# Shaping a minibinder against a nuclear transport factor 2 family protein

Target, an Actinomycetes protein of this family or one domain of it: MTVLDTAKQLFERWAANDPAGLRELLTDDATLVLPLSADGSPEPFYTFTGVDGVLAYMQGAMANLPQIRFVNQQWHVSDDARYVHLHADGDMVAKTGAPYRNTYVYRLTFRDGRIAAIDEYANPVAWTKLGL

Starting binder, 73 residues: MSETERVRVEGATVFMDREELADGVIAWSVVIEIPEGDDDYAYFFLTPRDTRGLSRDEVIELSREIIREARAR

Backbone model:
């Protein structure tokens, strides 16, 4: 698979609630970071190191946003195929019934055909309003 | 290999990732996975802001409180 195909598979398997399939796309030492904090701190909002933590975050997000939907997708692949960026919008309903809208940029960093880092940039204030 | 730690707490699983912040204070990113029967789980999150300055044992105890509250409803 190309890095673009693998990137698309990450989001497809996430939306399909397929953690075993997600694990196949990630390195064992994969990281997930949300760099933008709701309090304006330069510290990350979340950091998870290792594939188990990455999957725990993704499963927790799915459980609270059971129809993860990314629309208006724009994909970009770096010339060296090391990075894939996704710009997308989310217009979702939380499991509580509350609306949840956000705009996302994901940067996926590849190593040996697998995803080694996920950086999720979104409005963190919207996330905190969900009460998670 | 850096690893998120997994801790079993009263039948739930707490995933805990320790981070040293820029000012030297320790904080944690936490996901709490609570079985709800069948194939379902409830998930709760703690940010580094929620856990700033807490020891490992204090994070576990905070997570235990969340687990007990979730089960009491």
């Amino acid at each position: 698979m190309t890095v673009l195909d693998t990137a698309k598979q990450l989001f497809e398997r996430w939306a399909a609630n397929d953690p075993a399939g997600l694990r196949e796309l990630l390195t064992d030492d994969a990281t997930l970071v949300l760099p933008l904090s709701a309090d304006g701190s330069p510290e990350p909002f979340y950091t998870f190191t290792g594939v188990d933590g990455v999957l725990a975050y993704m499963q927790g997000a799915m459980a609270n946003l059971p129809q993860i939907r990314f629309v208006n997708q724009q994909w970009h692949v770096s010339d060296d195929a090391r990075y894939v960026h996704l710009h997308a919008d989310g217009d979702m309903v939380a499991k509580t019934g509350a609306p949840y809208r956000n705009t996302y940029v994901y940067r996926l960093t590849f190593r040996d055909g697998r995803i080694a880092a996920i950086d999720e940039y979104a409005n963190p204030v919207a996330w905190t309003k969900l009460g998670l | 290999m850096s690893e998120t730690e997994r801790v079993r707490v009263e039948g739930a699983t707490v995933f805990m990732d320790r981070e040293e912040l820029a000012d030297g204070v320790i904080a944690w990113s936490v996901v709490i996975e609570i079985p709800e029967g069948d194939d379902d789980y409830a998930y709760f999150f703690l940010t580094p802001r929620d856990t700033r300055g807490l020891s490992r044992d204090e994070v576990i105890e905070l997570s235990r409180e969340i687990i007990r509250e979730a089960r009491a409803r």

The site on the target comprises a strand from Phe45 to Thr49, the preceding loop with Asp39 and Glu43, a helix from Asp52 to Asn64, and Trp127 and Leu132 near the C-terminus. The binder lays its sheet and adjoining loops across this surface. Every structure and outcome here is computed, with no binding measurements behind it.

Each mutant is built on and compared with the working design, meaning the best so far. Mutations stay only where I say so.

## The near end of the target helix

V31L is strongly disfavored by the calculation. Binder Val31, on strand 3, rests against target Phe48 and Ala56, whereas the leucine version yields no reliable model of the complex. Leucine is just as hydrophobic but reaches farther, so the space probably cannot accommodate its shape.

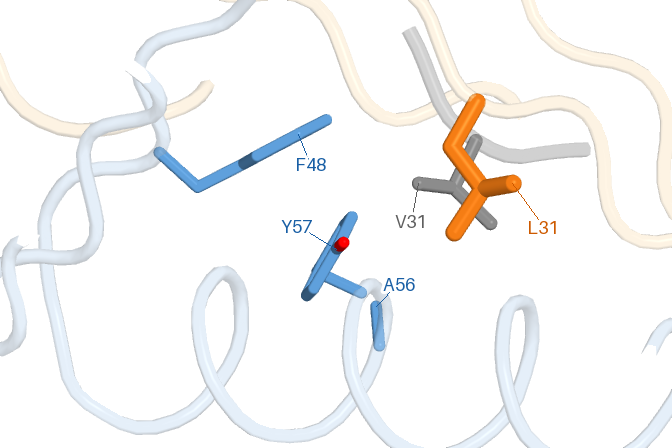
V31L beside target Phe48, Ala56 and Tyr57, with the old side chain gray, the new one orange and the target blue. Throughout, dashed lines are the polar contacts of just the one model drawn; only those that persist from model to model count as bonds in the text.

R6T leaves predicted binding about the same. Arg6, on binder strand 1, only grazes target Asp52, and threonine makes no lasting contact. The opposite charges apparently contribute little here.

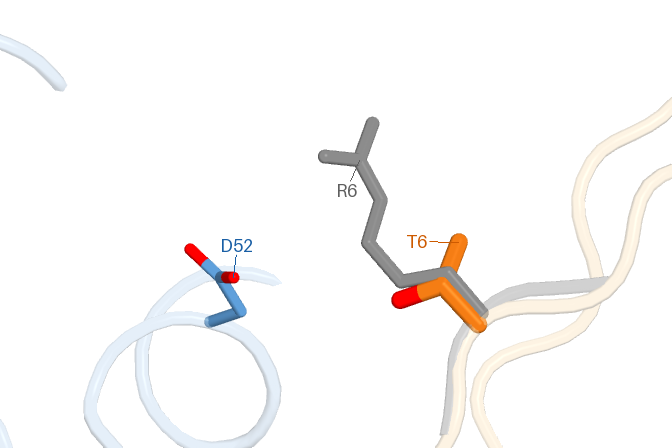
R6T near target Asp52.

## The target strand and the binder loops

D17T/P48K/S55T is predicted to strengthen binding and becomes the working design. On binder strand 2, Thr17 trades the aspartate's hydrogen bonds with target Thr49 for one to the Thr47 backbone. Binder Lys48 lies against target Pro44 and Tyr46, which proline hardly reached, and hydrogen bonds to the Pro44 backbone. Binder Thr55 stays off the interface.

Elsewhere, binder Arg6 forms a salt bridge with target Asp52, binder Phe45 gains a backbone hydrogen bond with target Leu132, and binder Glu19 no longer crowds the like charge of target Glu43. No single mutation can take the credit.

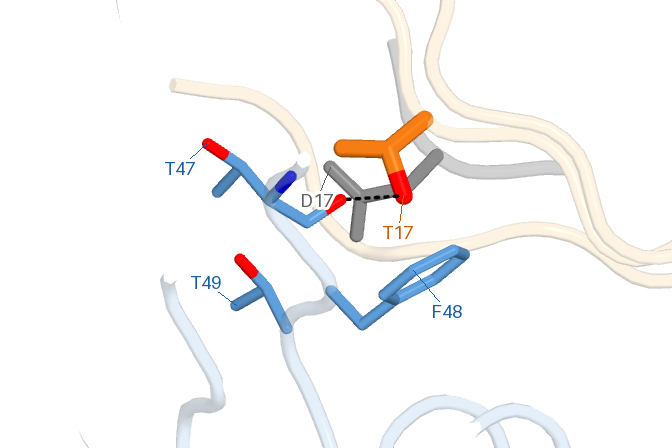
D17T with target Thr47, Phe48 and Thr49.

T47N brings another predicted gain and is carried forward. Both side chains at this binder loop position touch target Phe45 and Tyr46, but the neighbors shift. Binder Lys48 now makes a backbone hydrogen bond with target Phe45, and binder Thr17 meets target Phe48, although its bond to target Thr47 and the Arg6 salt bridge disappear. Asparagine tolerates backbone angles that threonine resists, which may let the loop settle against the target strand.

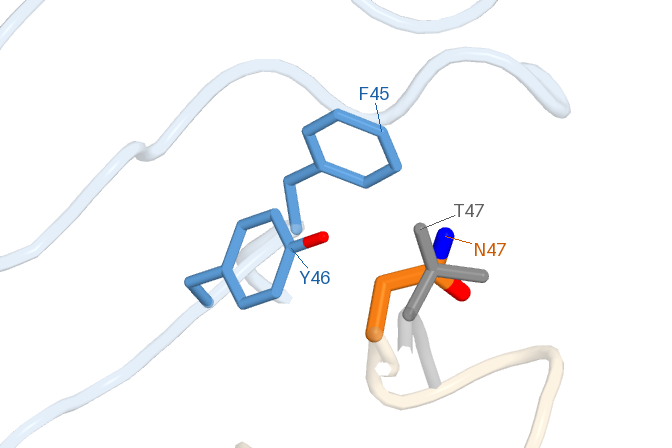
T47N against target Phe45 and Tyr46.

## The face of the binder sheet

F15I/F45W is expected to be a far weaker binder. Binder Phe15 covers target Ala56, while binder Phe45, on strand 4, nestles among target Tyr46, Tyr57, Gly60, Trp127 and Leu132. The mutant cannot be placed dependably, so there are no new contacts to read. Tryptophan may overfill that pocket, though the isoleucine could also be responsible.

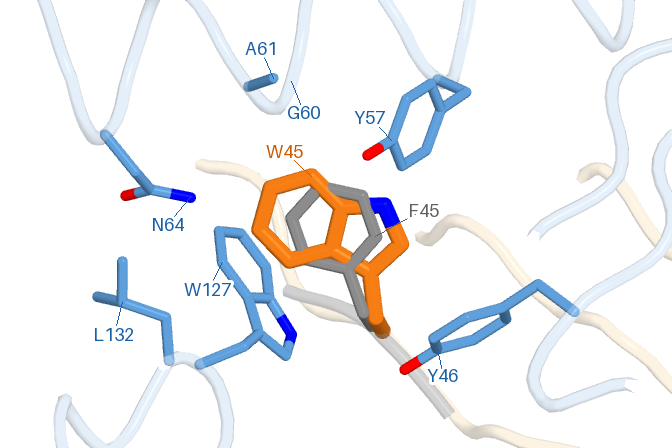
F45W among target Tyr46, Tyr57, Gly60, Trp127 and Leu132.

F15V/R49P is inferior by the score. Binder Val15 still reaches target Ala56, and Pro49 keeps the arginine's contact with target Asp39 while adding target Phe45. The backbone pairing of binder Thr4 with target Thr49 is lost, however. Removing a broad ring and removing a positive charge beside an aspartate are both plausible costs.

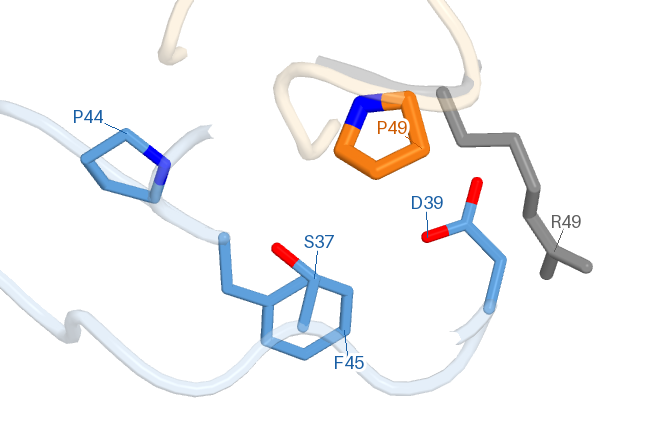
R49P near target Ser37, Asp39, Pro44 and Phe45.

With V31E/Y43Q/R52K, the predicted loss is large. Binder Val31 had been touching target Phe48, Ala56 and Tyr57, and binder Tyr43 had lain along target Gln59, Gly60 and Ala63; binder Arg52 had no regular partner. No convincing complex emerges. Burying a carboxylate in a hydrophobic patch is a likely problem, perhaps compounded by losing the tyrosine ring.

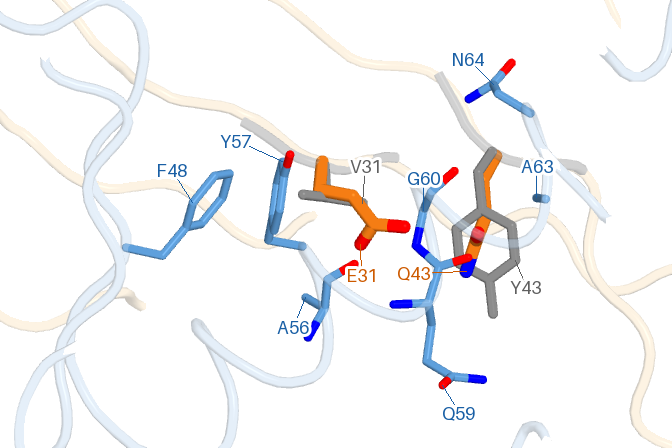
Y43Q and V31E facing target Phe48, Ala56, Tyr57, Gln59, Gly60 and Ala63.

M1Q/F45I is predicted to weaken binding. The binder's first residue shifts from target Thr49 to Thr47. Binder Ile45 keeps target Tyr46, Tyr57 and Gly60 but falls short of Trp127 and Leu132, and binder Lys48 loses its backbone bond with target Phe45. Hydrophobicity alone seems insufficient without the reach of the ring.

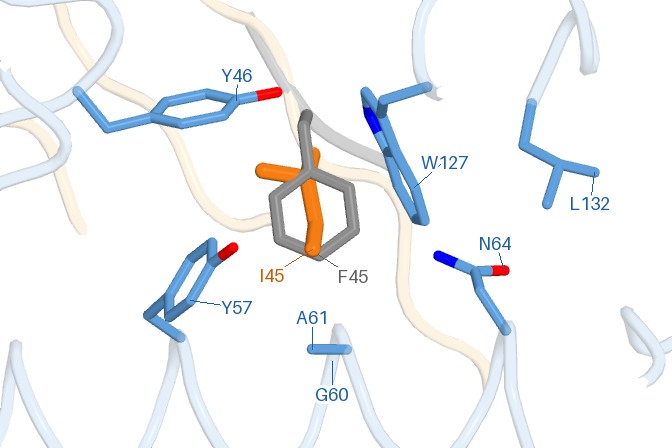
F45I with target Tyr46, Tyr57, Gly60, Trp127 and Leu132.

The calculation heavily disfavors F15Y/A22V/Y43L. The binder's original rings both sat on the target helix, while its Ala22 just brushed target Glu43. The mutant's placement is too uncertain to show which substitution does the damage.

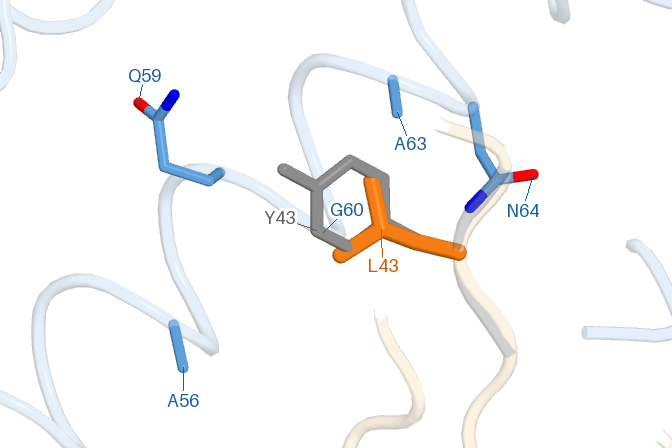
Y43L beside target Ala56, Gln59, Gly60, Ala63 and Asn64.

V31M/F44Y is expected to be a weaker binder. Binder Met31 retains target Phe48 and Ala56 but loses Tyr57, and binder Tyr44 gives up the phenylalanine's faint contact with target Leu132. New hydrogen bonds form at target Thr47 and Thr49, yet binder Lys48 loses its backbone pairing. A longer side chain at 31 may nudge the sheet out of position.

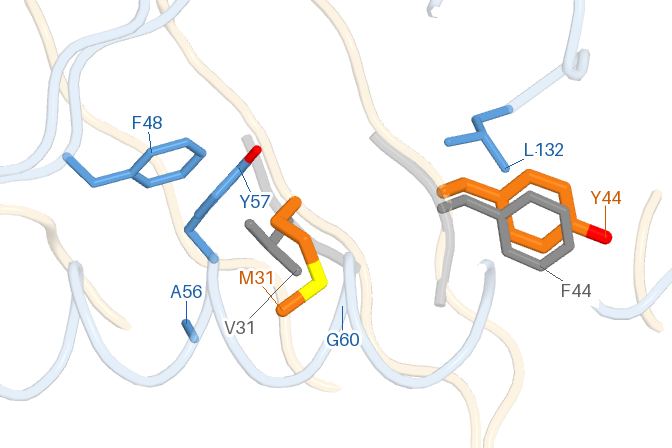
V31M and F44Y with target Phe48, Ala56, Tyr57, Gly60 and Leu132.

## The acidic target loop and the aromatic pocket

E19S/A22R is favored by the calculation and becomes the working design. Binder Ser19 gives up the glutamate's hydrogen bond to target Thr47. Binder Arg22 settles against target Glu43 with a backbone hydrogen bond, and binder Thr17 gains a bond to the target's Thr49 backbone. Removing a negative charge and adding a positive one should suit this acidic loop, although Arg22 shows no salt bridge and neither mutation is tested alone.

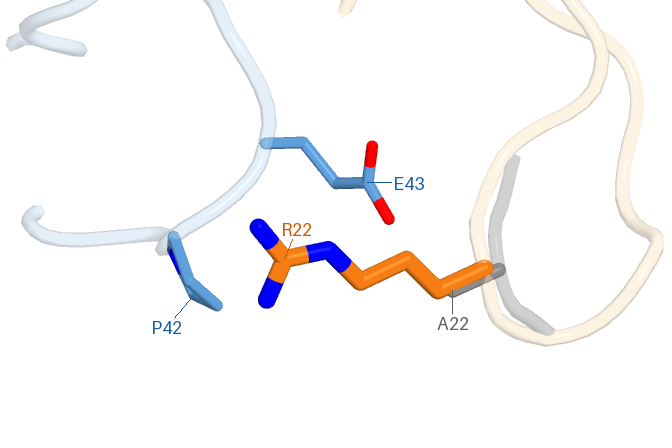
A22R next to target Pro42 and Glu43.

S2T/F45N/R49Y gives a large predicted loss. Binder position 2 remains marginal. Binder Asn45 keeps only target Tyr46 from the phenylalanine's pocket and loses the backbone bond with Leu132. Binder Tyr49 still touches target Asp39 but cannot reproduce the salt bridge that arginine now makes. The mutant thus gives up both hydrophobic burial and a charge pair, and either could be costly.

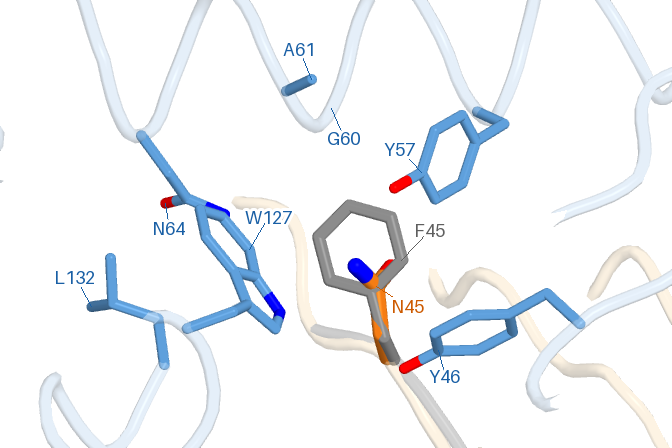
F45N with target Tyr46, Tyr57, Gly60, Trp127 and Leu132.

## Along the helix and around the binder's N-terminus

S2G/F15V is disfavored by the calculation. Binder Gly2 adds a backbone hydrogen bond to target Thr49, where serine made only glancing contact. Binder Val15 keeps target Ala56, but nearby binder Val31 loses target Tyr57. The larger phenylalanine may help seat the sheet on the helix.

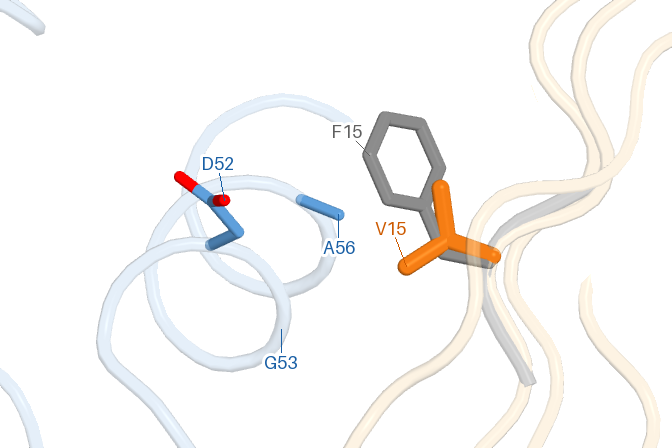
F15V near target Asp52, Gly53 and Ala56.

Y43L/R49N is predicted to weaken binding considerably. Binder Leu43 preserves contact with target Gly60 and Ala63 and the backbone bond to Asn64, but misses Gln59. Binder Asn49 replaces the salt bridge to target Asp39 with a neutral hydrogen bond. Binder Val31 also slips off target Tyr57, suggesting that the fit loosens beyond the mutated positions.

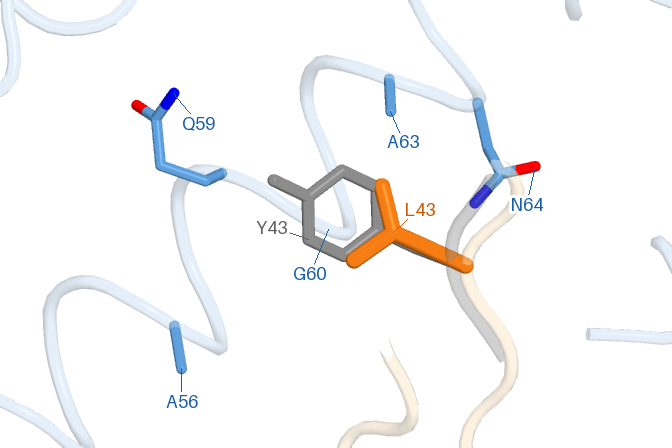
Y43L along target Gln59, Gly60, Ala63 and Asn64.

E3K makes no appreciable difference to predicted binding. Either side chain at this binder position merely skims target Thr49, which probably explains why reversing the charge matters so little. Binder Thr17 loses its bond to the target's Thr49 backbone without evident cost.

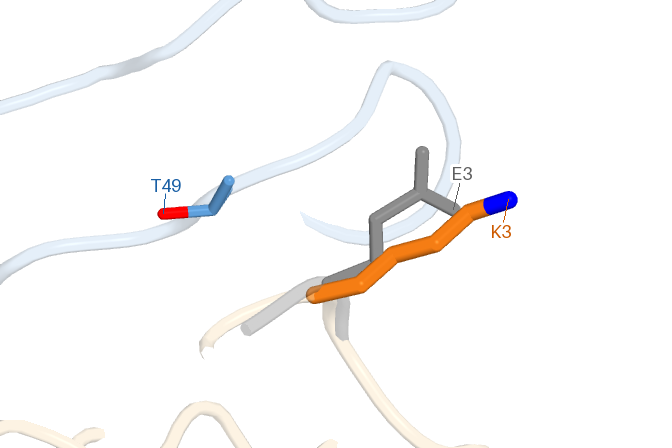
E3K near target Thr49.

By the score, V31A/F45L/L46Y is inferior. Binder Ala31 no longer reaches target Tyr57, and binder Leu45, like the earlier isoleucine, misses target Trp127 and Leu132. Binder position 46 stays peripheral, while binder Thr4 loses its backbone pairing with target Thr49. Shrinking both central side chains probably leaves the interface underfilled.

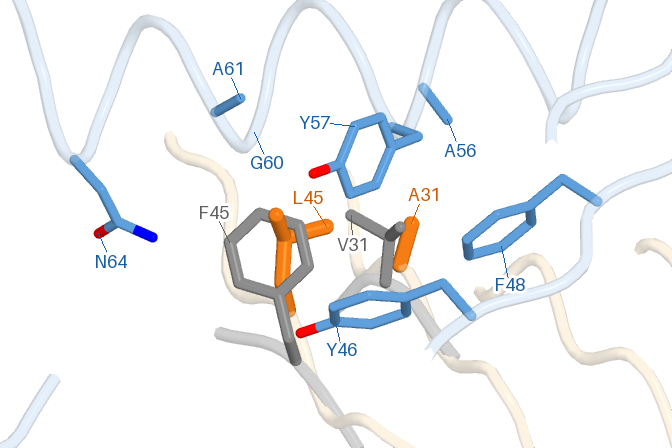
F45L and V31A with target Tyr46, Phe48, Ala56, Tyr57 and Gly60.

S2G alone is essentially neutral in the calculation. Glycine, like serine, has only slight contact with target Thr49. This points to F15V as the cause of the predicted loss in S2G/F15V.

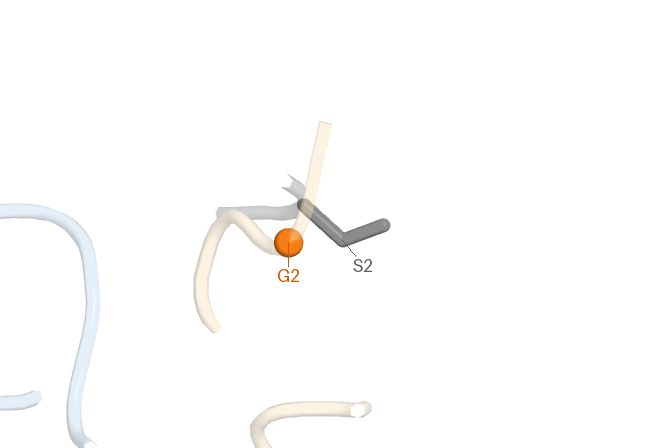
S2G, with no target residue close enough to be drawn.

Y41F/F45N/L46W is expected to be a much weaker binder. Binder position 41 stays away from the target, and position 46 hardly meets target Tyr46 before or after. Binder Asn45 again keeps Tyr46 while abandoning the rest of the target pocket, making this small polar substitution the likeliest cause.

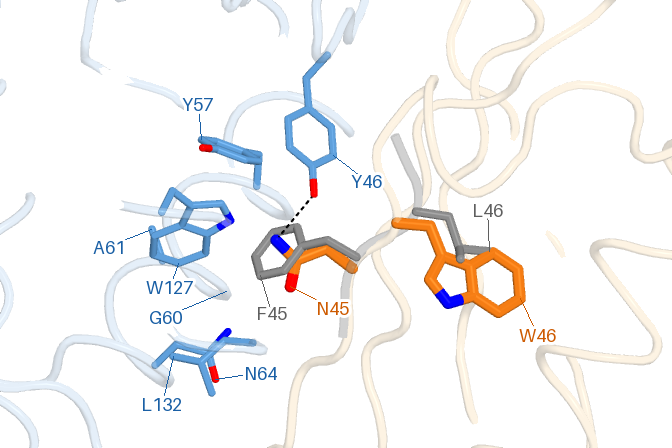
F45N among target Tyr46, Tyr57, Gly60, Trp127 and Leu132.

## What the target wants

The best design carries D17T/E19S/A22R/T47N/P48K/S55T. It is predicted to bind far more strongly than the start, with a confidently modelled interface.

Final binder: MSETERVRVEGATVFMTRSELRDGVIAWSVVIEIPEGDDDYAYFFLNKRDTRGLTRDEVIELSREIIREARAR

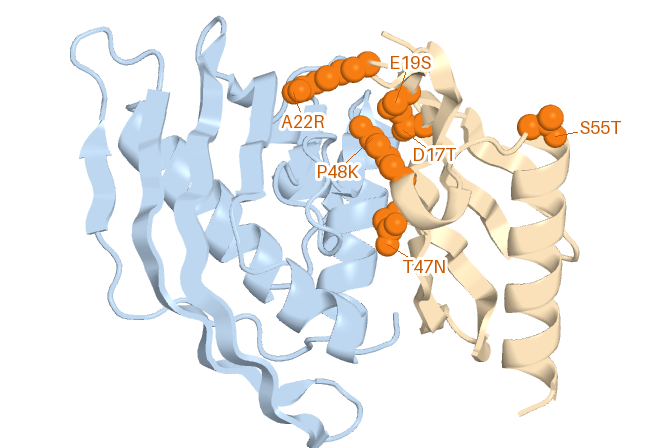
The final complex, with the target pale blue, the binder pale orange and the mutated side chains as orange spheres.

The predictions favor a closely fitted hydrophobic center. Binder Phe45 spans the target pocket from Tyr46 and Tyr57 to Trp127 and Leu132, and compact binder Val31 fits against target Phe48, Ala56 and Tyr57. Binder Phe15 and Tyr43 lay rings on the target helix, where the small Ala56, Gly60 and Ala63 leave room. Every mutant altering one of these binder positions is disfavored, though only positions 15 and 31 can be singled out.

Along the target strand, the favored arrangement has binder Thr4, Thr17, Ser29 and Lys48 hydrogen bonding to the backbone, apparently helped by binder Asn47. Beside the acidic target loop, the favored design places Arg22 at Glu43 and Arg49 at Asp39, while binder positions 2, 3 and 6 tolerate the changes tried alone.

The calculations argue against resizing the central side chains, making them polar, or giving up positive charge near that loop. An extra hydrogen bond at the rim does not appear to make up for a poorer fit in the center.